Designing a minibinder against an unannotated Actinomycetales protein

A tryptophan sits on a strand of our target, in a site where strands and helices come together and a second and third tryptophan lie on the helical side. The target is an unannotated protein from an Actinomycetales bacterium, possibly just one domain of it, and the binder is a minibinder of 78 residues. Every structure here is modelled, and every effect on binding comes from a calculation, not an experiment.

The target sequence: MAKAYEISVWKPHVGKRADFMKNWDEIAKIFKEIGVSDIKILEGVAGKDVGHIVIIQTFKNLTDNGKINDAIGENAKVKAWMKKHAKDDFATMISHDLYADA

The starting binder: MKKISSWGLFFLRKFLERALLRLLDSSSLEEISKAVDEQLKNMIGEDASELRLSEPVIVTVNGKRFRLSKDLKVERID

Folding the sequences together gives this model.
């Protein structure tokens, strides 16, 4: 059973890193309640992503990823969070990609 | 012109990737565009048909290339 990973890379705006991290702290709790297996928040230390934040959402497999993303799209807490925060302009998303264990 | 926010783009990518991975027959592209539009509209509470990307998004799934236009329309481009 191959785990799946959604990986997004973000560039915080000058002076907005802490605000961006608070955004993710909040939405990550909601995603975990819905069933996302784990969420790691990484900082680029060397290489092409120095100064970027890398978010890794882990799922049991690709089928679970699909089921949980469907649930996220219908979830009232996610919708309420977006109503409050969708216009927050704290970072630019550089990439968003989906992976599975090889 | 309404530019999609970074959070809007994040959920758009989730929904688009989900929809394209389920596509077994490319004849359903108009349905994918509609589904992504409806999901995004539901998530952010805005008319997604008025939202624009700053640039088109290219996604590759199963060796096939798709383009999401600035006005959120999905087309196959390979």
């Amino acid at each position: 059973m191959a785990k799946a990973y959604e990986i997004s890379v973000w560039k915080p705006h000058v002076g907005k890193r802490a605000d961006f991290m608070k955004n993710w702290d909040e939405i990550a709790k909601i995603f975990k309640e819905i069933g996302v297996s784990d969420i790691k928040i990484l900082e680029g230390v060397a290489g092409k992503d120095v100064g970027h934040i890398v978010i890794i959402q882990t799922f049991k497999n690709l089928t679970d990823n699909g089921k949980i993303n469907d649930a996220i799209g219908e979830n009232a807490k996610v919708k309420a969070w977006m109503k409050k925060h969708a216009k927050d302009d704290f970072a630019t998303m550089i990439s968003h990609d989906l992976y599975a264990d090889a | 012109m309404k530019k999609i926010s970074s959070w809007g783009l994040f959920f758009l990518r989730k929904f688009l990737e989900r929809a394209l991975l389920r596509l077994l027959d490319s004849s359903s592209l108009e349905e994918i565009s509609k589904a992504v539009d409806e999901q995004l509209k539901n998530m952010i509470g805005e008319d997604a048909s008025e939202l624009r990307l700053s640039e088109p998004v290219i996604v590759t799934v199963n060796g096939k290339r798709f383009r999401l236009s600035k006005d959120l329309k999905v087309e196959r481009i390979d």

The binder makes contact mainly through its first helix. Its W7, F10 and F11 lie against hydrophobic target residues, while its K14, R18 and R22 reach acidic ones. From the second helix, the binder's N42 and M43 meet the target around G73. Each candidate is built on the running best and compared with it, and replacements always refer to the binder.

1. The opening candidate combines L9Y and F11V, both in the first helix, and is predicted to be damaging. The binder's L9 rests on the target's M93, which tyrosine hardly reaches. The binder's F11 lies among the target's F31, I72, V78 and M82, and valine keeps only M82. Valine is probably too short to fill that space, though the two replacements share the result. The starting design remains the running best.

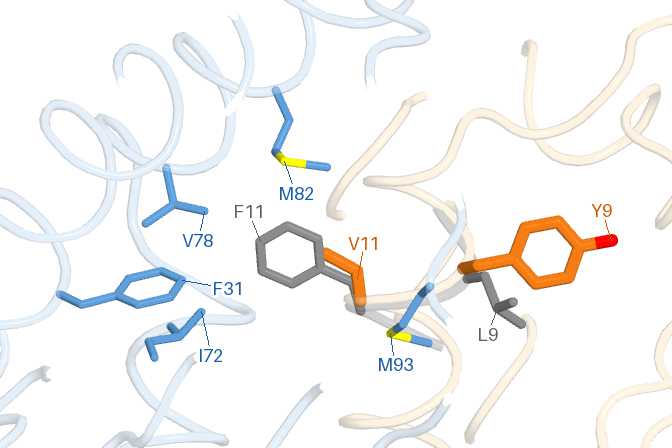
F11V and L9Y near the target's F31, I72, V78, M82 and M93, with old side chains gray, new ones orange and target residues blue. Each close-up shows one of several predicted models, with close polar atoms joined by dashes; a bond that most other predictions lack is treated as absent in the text.

2. Next come S6P and F15H, again in the first helix, and the prediction is that they are damaging. The binder's S6 hydrogen-bonds to the backbone of the target's A91; proline, with no hydrogen to donate, leans on the target's D89 instead. Histidine at position 15 gives up the phenylalanine's contact with the target's G73. Either loss could be responsible, and neither replacement is kept.

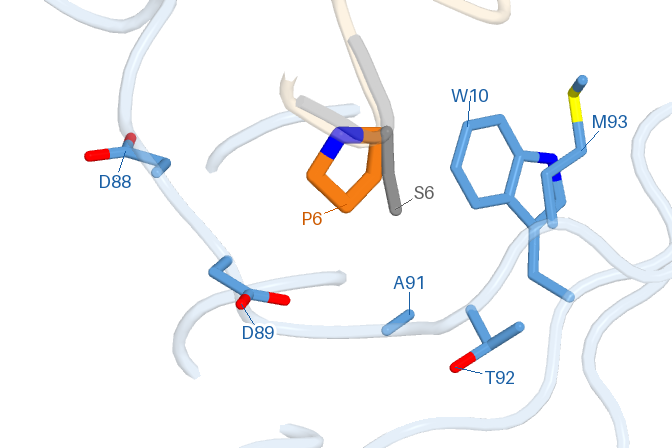
S6P beside the target's W10, D89, A91, T92 and M93.

3. F10W in the first helix, together with I44M in the second, is predicted to be damaging. The binder's F10 nestles against the target's W10, W24, F31, M93 and H96. The larger tryptophan gains I27 but loses H96, and the binder's W7 drops its contact with I27 and its hydrogen bond to the target's N23. Methionine at 44 settles on the target's M82, which isoleucine only brushes. The bigger ring may be displacing its neighbor, but this pair cannot establish that. Both are set aside.

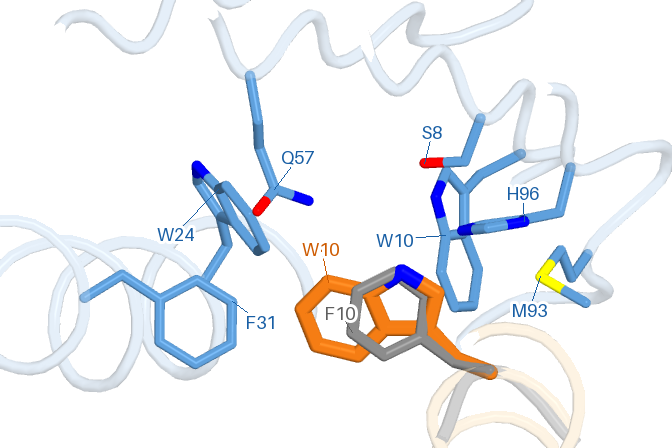
F10W among the target's W10, W24, F31, M93 and H96.

4. With W7Q and K14N in the first helix, the predicted effect is severely damaging. The binder's W7 normally lies against the target's N23, W24, I27, W81 and M82. Its K14 forms a salt bridge with the target's E6 and hydrogen bonds with Q57 and N69. After both changes, the binder has no reliable modelled placement. Losing a broad ring and a long charged side chain together plausibly removes too much, although we cannot divide the blame. We stay with the starting design.

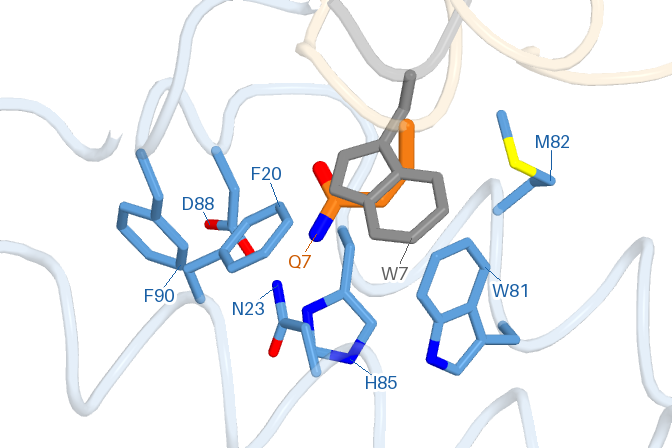
W7Q with the target's F20, N23, W81, M82 and H85.

5. Now take S6A and I44T, one in each helix, which are predicted to be damaging. Alanine lacks the hydroxyl of serine, and the hydrogen bond to the target's A91 disappears. Threonine makes no lasting contact, while the adjacent binder residue M43 lets go of the target's G73 and V78. Both candidates that remove S6 lose that bond and fare worse, which suggests it is useful, but each carries a second replacement. This pair is also dropped.

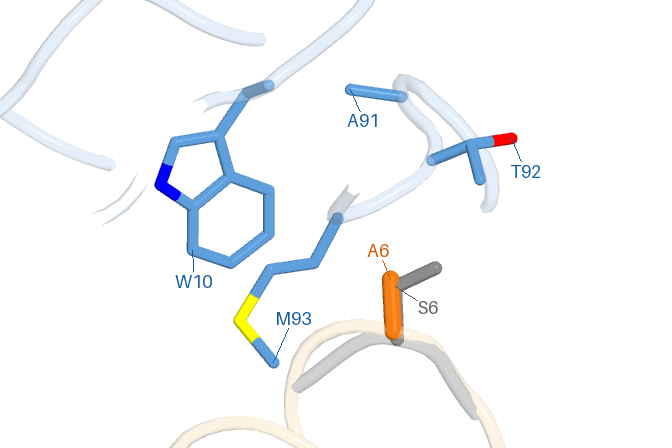
S6A near the target's W10, A91, T92 and M93.

6. E17A, farther along the first helix, is predicted to be tolerated, with essentially no change. The glutamate hydrogen-bonds to the target's H96, whereas alanine has no persistent partner. We can infer that this bond adds little, perhaps because water satisfies the same groups about as well. With nothing gained, E17 stays.

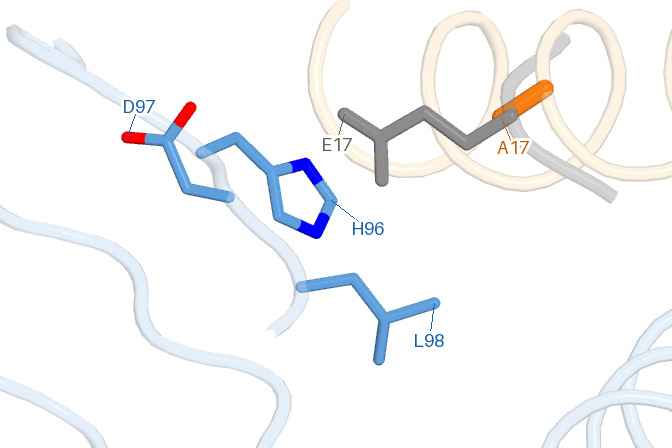
E17A alongside the target's H96, D97 and L98.

7. R13E reverses a charge in the first helix, and it is predicted to be advantageous. Arginine lies against the target's H96 and hydrogen-bonds to its backbone. Glutamate gives up that bond but touches both M93 and H96, and the binder's K14 now also rests against the target's N69, I72 and H96. A shorter, acidic neighbor may help the lysine settle into the site. R13E is carried forward in the new running best.

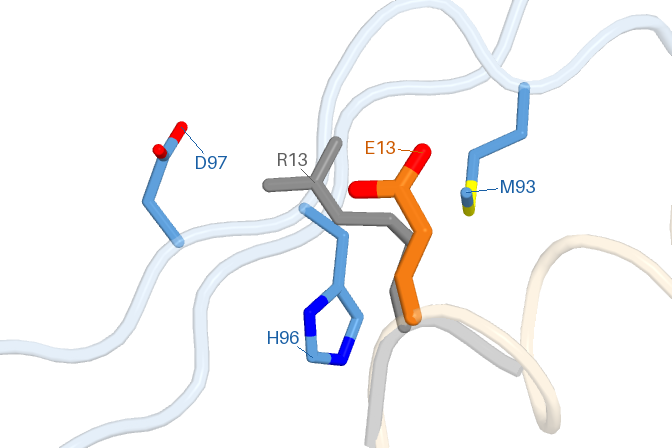
R13E with the target's M93, H96 and D97.

8. We return to position 17 with E17H, for which the prediction is strongly damaging. Histidine lies against the target's H96 in place of the glutamate's hydrogen bond, and the binder's K14 loses the target's I72. Since alanine forfeits the same bond at no apparent cost, these contacts do not readily explain so large a drop. The running best is unchanged.

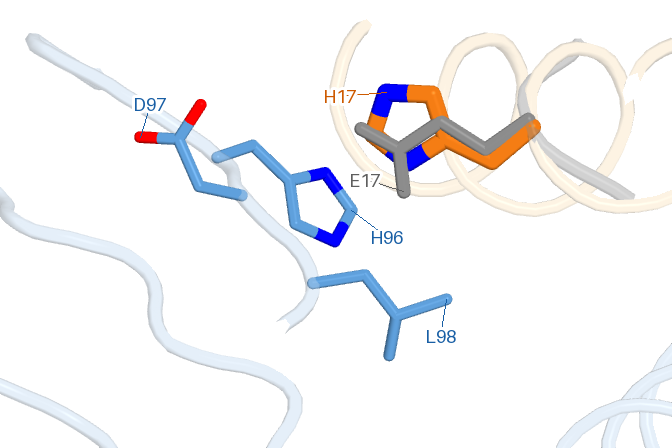
E17H next to the target's H96, D97 and L98.

9. L29E, in the second helix, is predicted to be highly damaging. Neither side chain has a stable contact with the target, yet the first helix shifts its contacts: the binder's E13 leaves the target's M93, K14 leaves I72, and E17 loses its bond to H96. One possibility is that the leucine supports the binder's own fold, a job a charged group does poorly. The leucine stays.

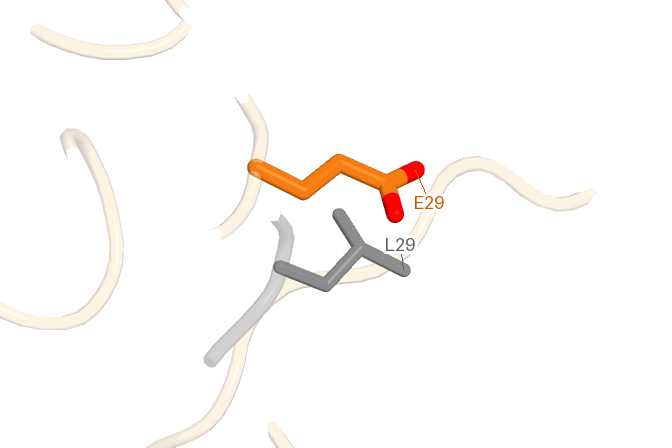
L29E, with no target residue close enough to be drawn.

10. On its own, I44M in the second helix is predicted to be tolerated. Where isoleucine skims the target's M82, the flexible methionine lies against both M82 and A86, and the binder's N42 regains a hydrogen bond to the target's K79. The extra contact brings no evident benefit, so it is not adopted. It does point toward F10W as the trouble in candidate 3, though the background now differs by R13E.

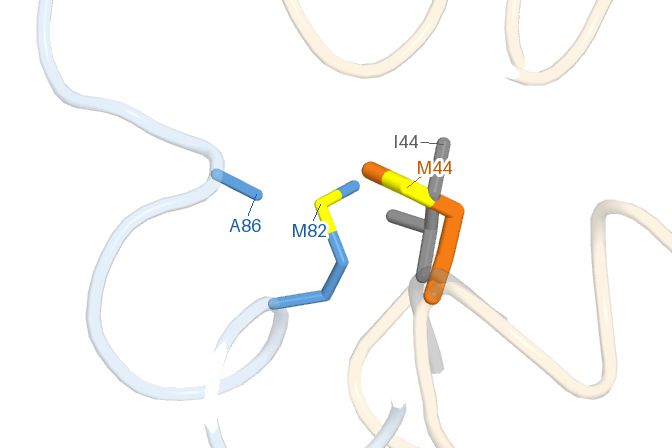
I44M beside the target's M82 and A86.

11. Another charge reversal, K41E in the second helix, is predicted to be advantageous. Neither lysine nor glutamate holds a contact with the target, and the rest of the interface looks the same. The contacts therefore offer no explanation; a longer-range attraction to the lysine-rich target helix that carries K79 is only a guess. The running best now has R13E and K41E.

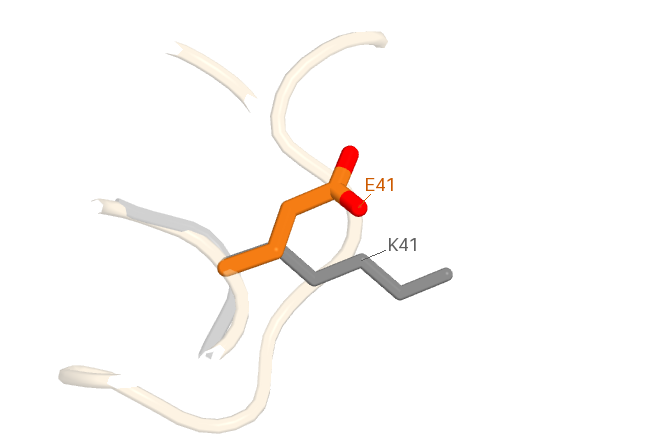
K41E, with no target residue within drawing range.

12. Placing an aromatic ring in the second helix with I44F is predicted to be very damaging. Phenylalanine presses on the target's M82 more than isoleucine does, and the binder's N42 bonds to the target's K79. Methionine makes those same contacts harmlessly, so the likelier problem is a rigid, bulky ring where a flexible chain can adapt. We keep I44.

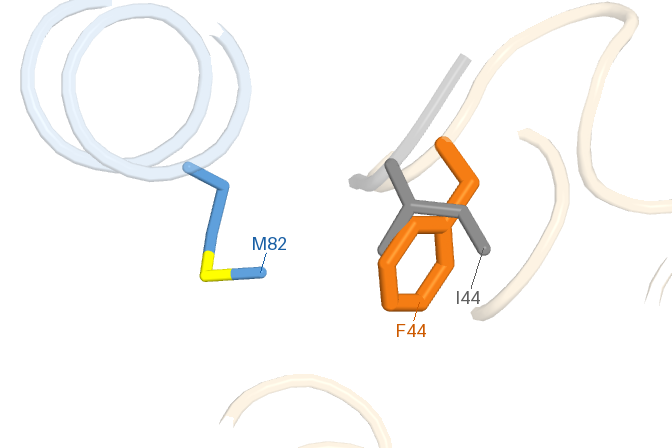
I44F with the target's M82.

13. For R76E, on the binder's third strand, the prediction is that it is tolerated. Neither residue engages the target. The binder's K2 is no longer close to the target's like-charged K87, but this makes no appreciable difference. Adding negative charge is evidently no general recipe, and R76 is retained.

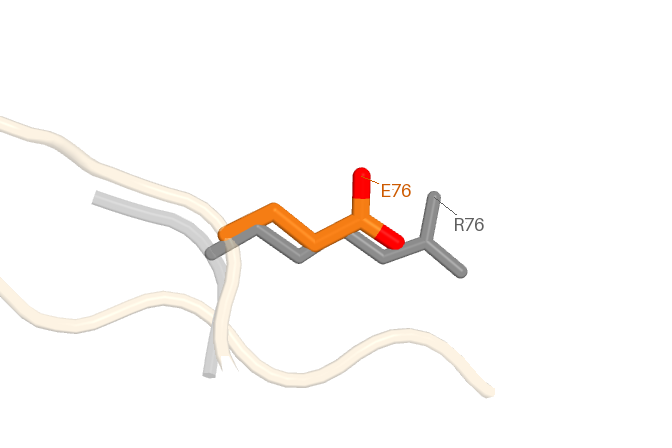
R76E, with no target residue near enough to appear.

14. K64R preserves the charge on the binder's second strand and is predicted to be severely damaging. Position 64 has no regular contact with the target in either form. At the interface, the binder's K14 trades the target's I72 for F31, and its N42 bonds to the target's K79. These small shifts leave the size of the loss unexplained, and the replacement is discarded.

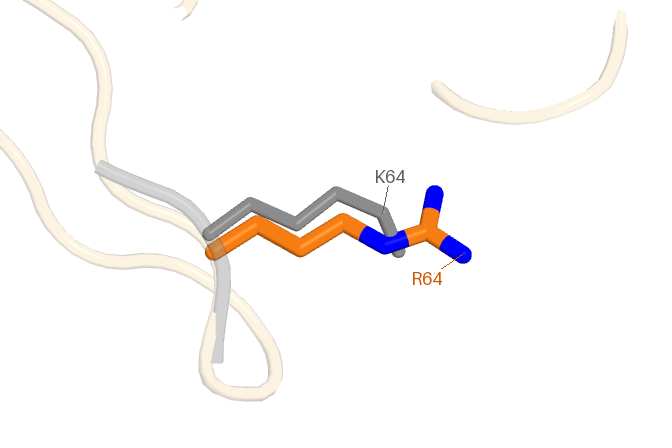
K64R, shown without target residues because none lies close enough.

15. Here E17H in the first helix is paired with L40I in the second, and together they are predicted to be advantageous. Histidine again exchanges a hydrogen bond to the target's H96 for contact against it, while position 40 stays clear of the target. The binder's K14 and N42 shift just as in candidate 14, so those shifts cannot account for the gain. E17H fares badly in candidate 8, but both L40I and K41E are present now, and we cannot credit any one change. Both replacements join the running best.

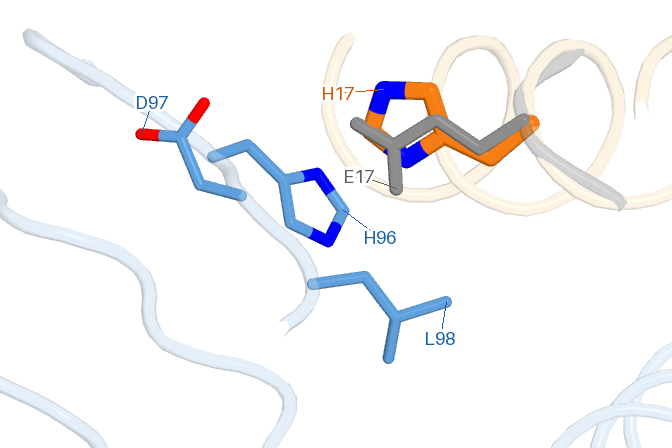
E17H near the target's H96, D97 and L98.

16. G8L adds a side chain to the first helix, with an effect predicted to be strongly damaging. Glycine only grazes the target's M82, and leucine makes firmer contact. Elsewhere, however, the binder's E13 loses the target's M93, K14 loses H96, and F15 loses G73. The added bulk probably nudges the helix out of its seat. Glycine is kept.

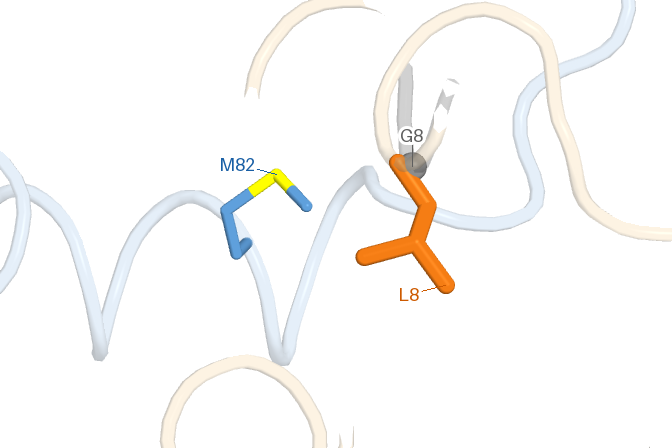
G8L beside the target's M82.

17. F10K, in the first helix, is predicted to be profoundly damaging. The phenylalanine sits amid the target's W10, W24, F31, M93 and H96, and with lysine there the modelled binder finds no dependable position at all. Burying a charge in this largely hydrophobic space would be costly, and lysine cannot replace the ring's flat surface. This single replacement shows how much the predicted interface depends on F10, which stays.

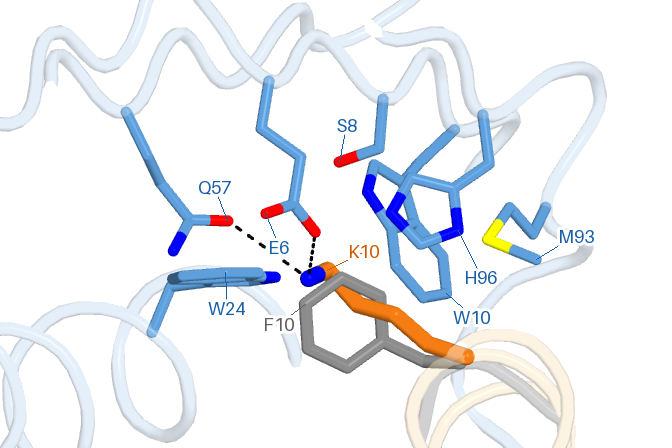
F10K among the target's E6, W10, W24, Q57, M93 and H96.

18. Its neighbor in the helix is enlarged by F11W, and this is predicted to be very damaging. Tryptophan touches the same target residues as phenylalanine: F31, I72, V78 and M82. But the binder's F15 and N42 both lose hold of the target's G73, suggesting that the larger ring props the two surfaces apart. Taken with the paired valine in candidate 1, this implies a space suited to phenylalanine, which we retain.

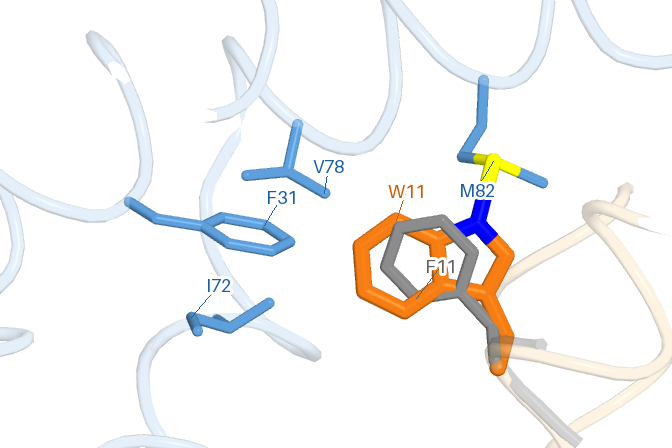
F11W with the target's F31, I72, V78 and M82.

19. Trimming the first helix with L9A is predicted to be highly damaging. Leucine covers the target's M93, and alanine scarcely reaches it. The binder's F15 also loses the target's G73, and its M43 loses V78 and K79; a restored salt bridge between the binder's R22 and the target's D70 does not compensate. Tyrosine also meets M93 poorly in candidate 1, so leucine's shape seems to matter. L9A is not carried forward.

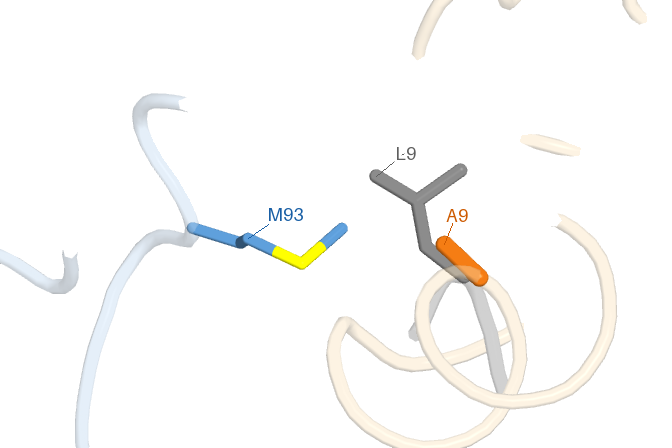
L9A next to the target's M93.

The best design overall is candidate 15, carrying R13E, E17H, L40I and K41E. It is predicted to bind far better than the start, and its interface is modelled with confidence.

The final binder: MKKISSWGLFFLEKFLHRALLRLLDSSSLEEISKAVDEQIENMIGEDASELRLSEPVIVTVNGKRFRLSKDLKVERID

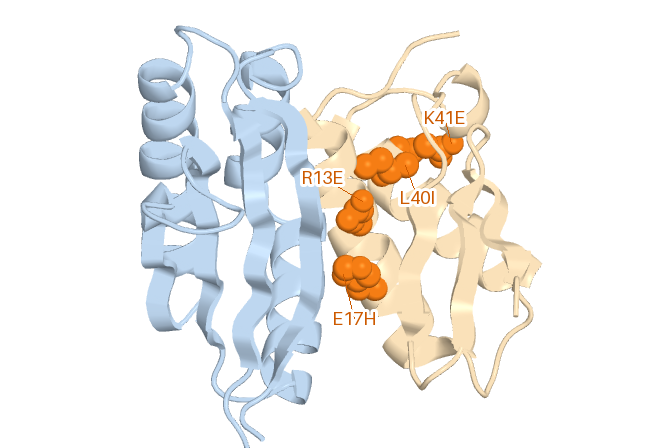
The whole final complex, with the target pale blue, the binder pale orange and side chains that differ from the start as orange spheres.

So what does this target want? The predictions favor a helix with closely fitted hydrophobic side chains: phenylalanine at binder position 10 against the target's W10 and W24, phenylalanine at 11 against F31, I72, V78 and M82, and leucine at 9 over M93. They also favor keeping the binder's W7 beside the target's W24 and W81, K14 paired with E6, and S6 bonded to A91, though these are tested only in pairs.

Around that core, the favored design puts glutamate at binder positions 13 and 41, with histidine at 17 supported only in the company of I40 and E41. The binder's R18 pairs with the target's D70, and its N42 and M43 hold the region around G73, although none of these three is varied.

The predictions argue against a charge at binder position 10, a bulkier ring at 11, a small side chain at 9, leucine in place of glycine at 8, and phenylalanine at 44. They also favor leaving the binder's L29 and K64 alone, even though neither holds a contact with the target.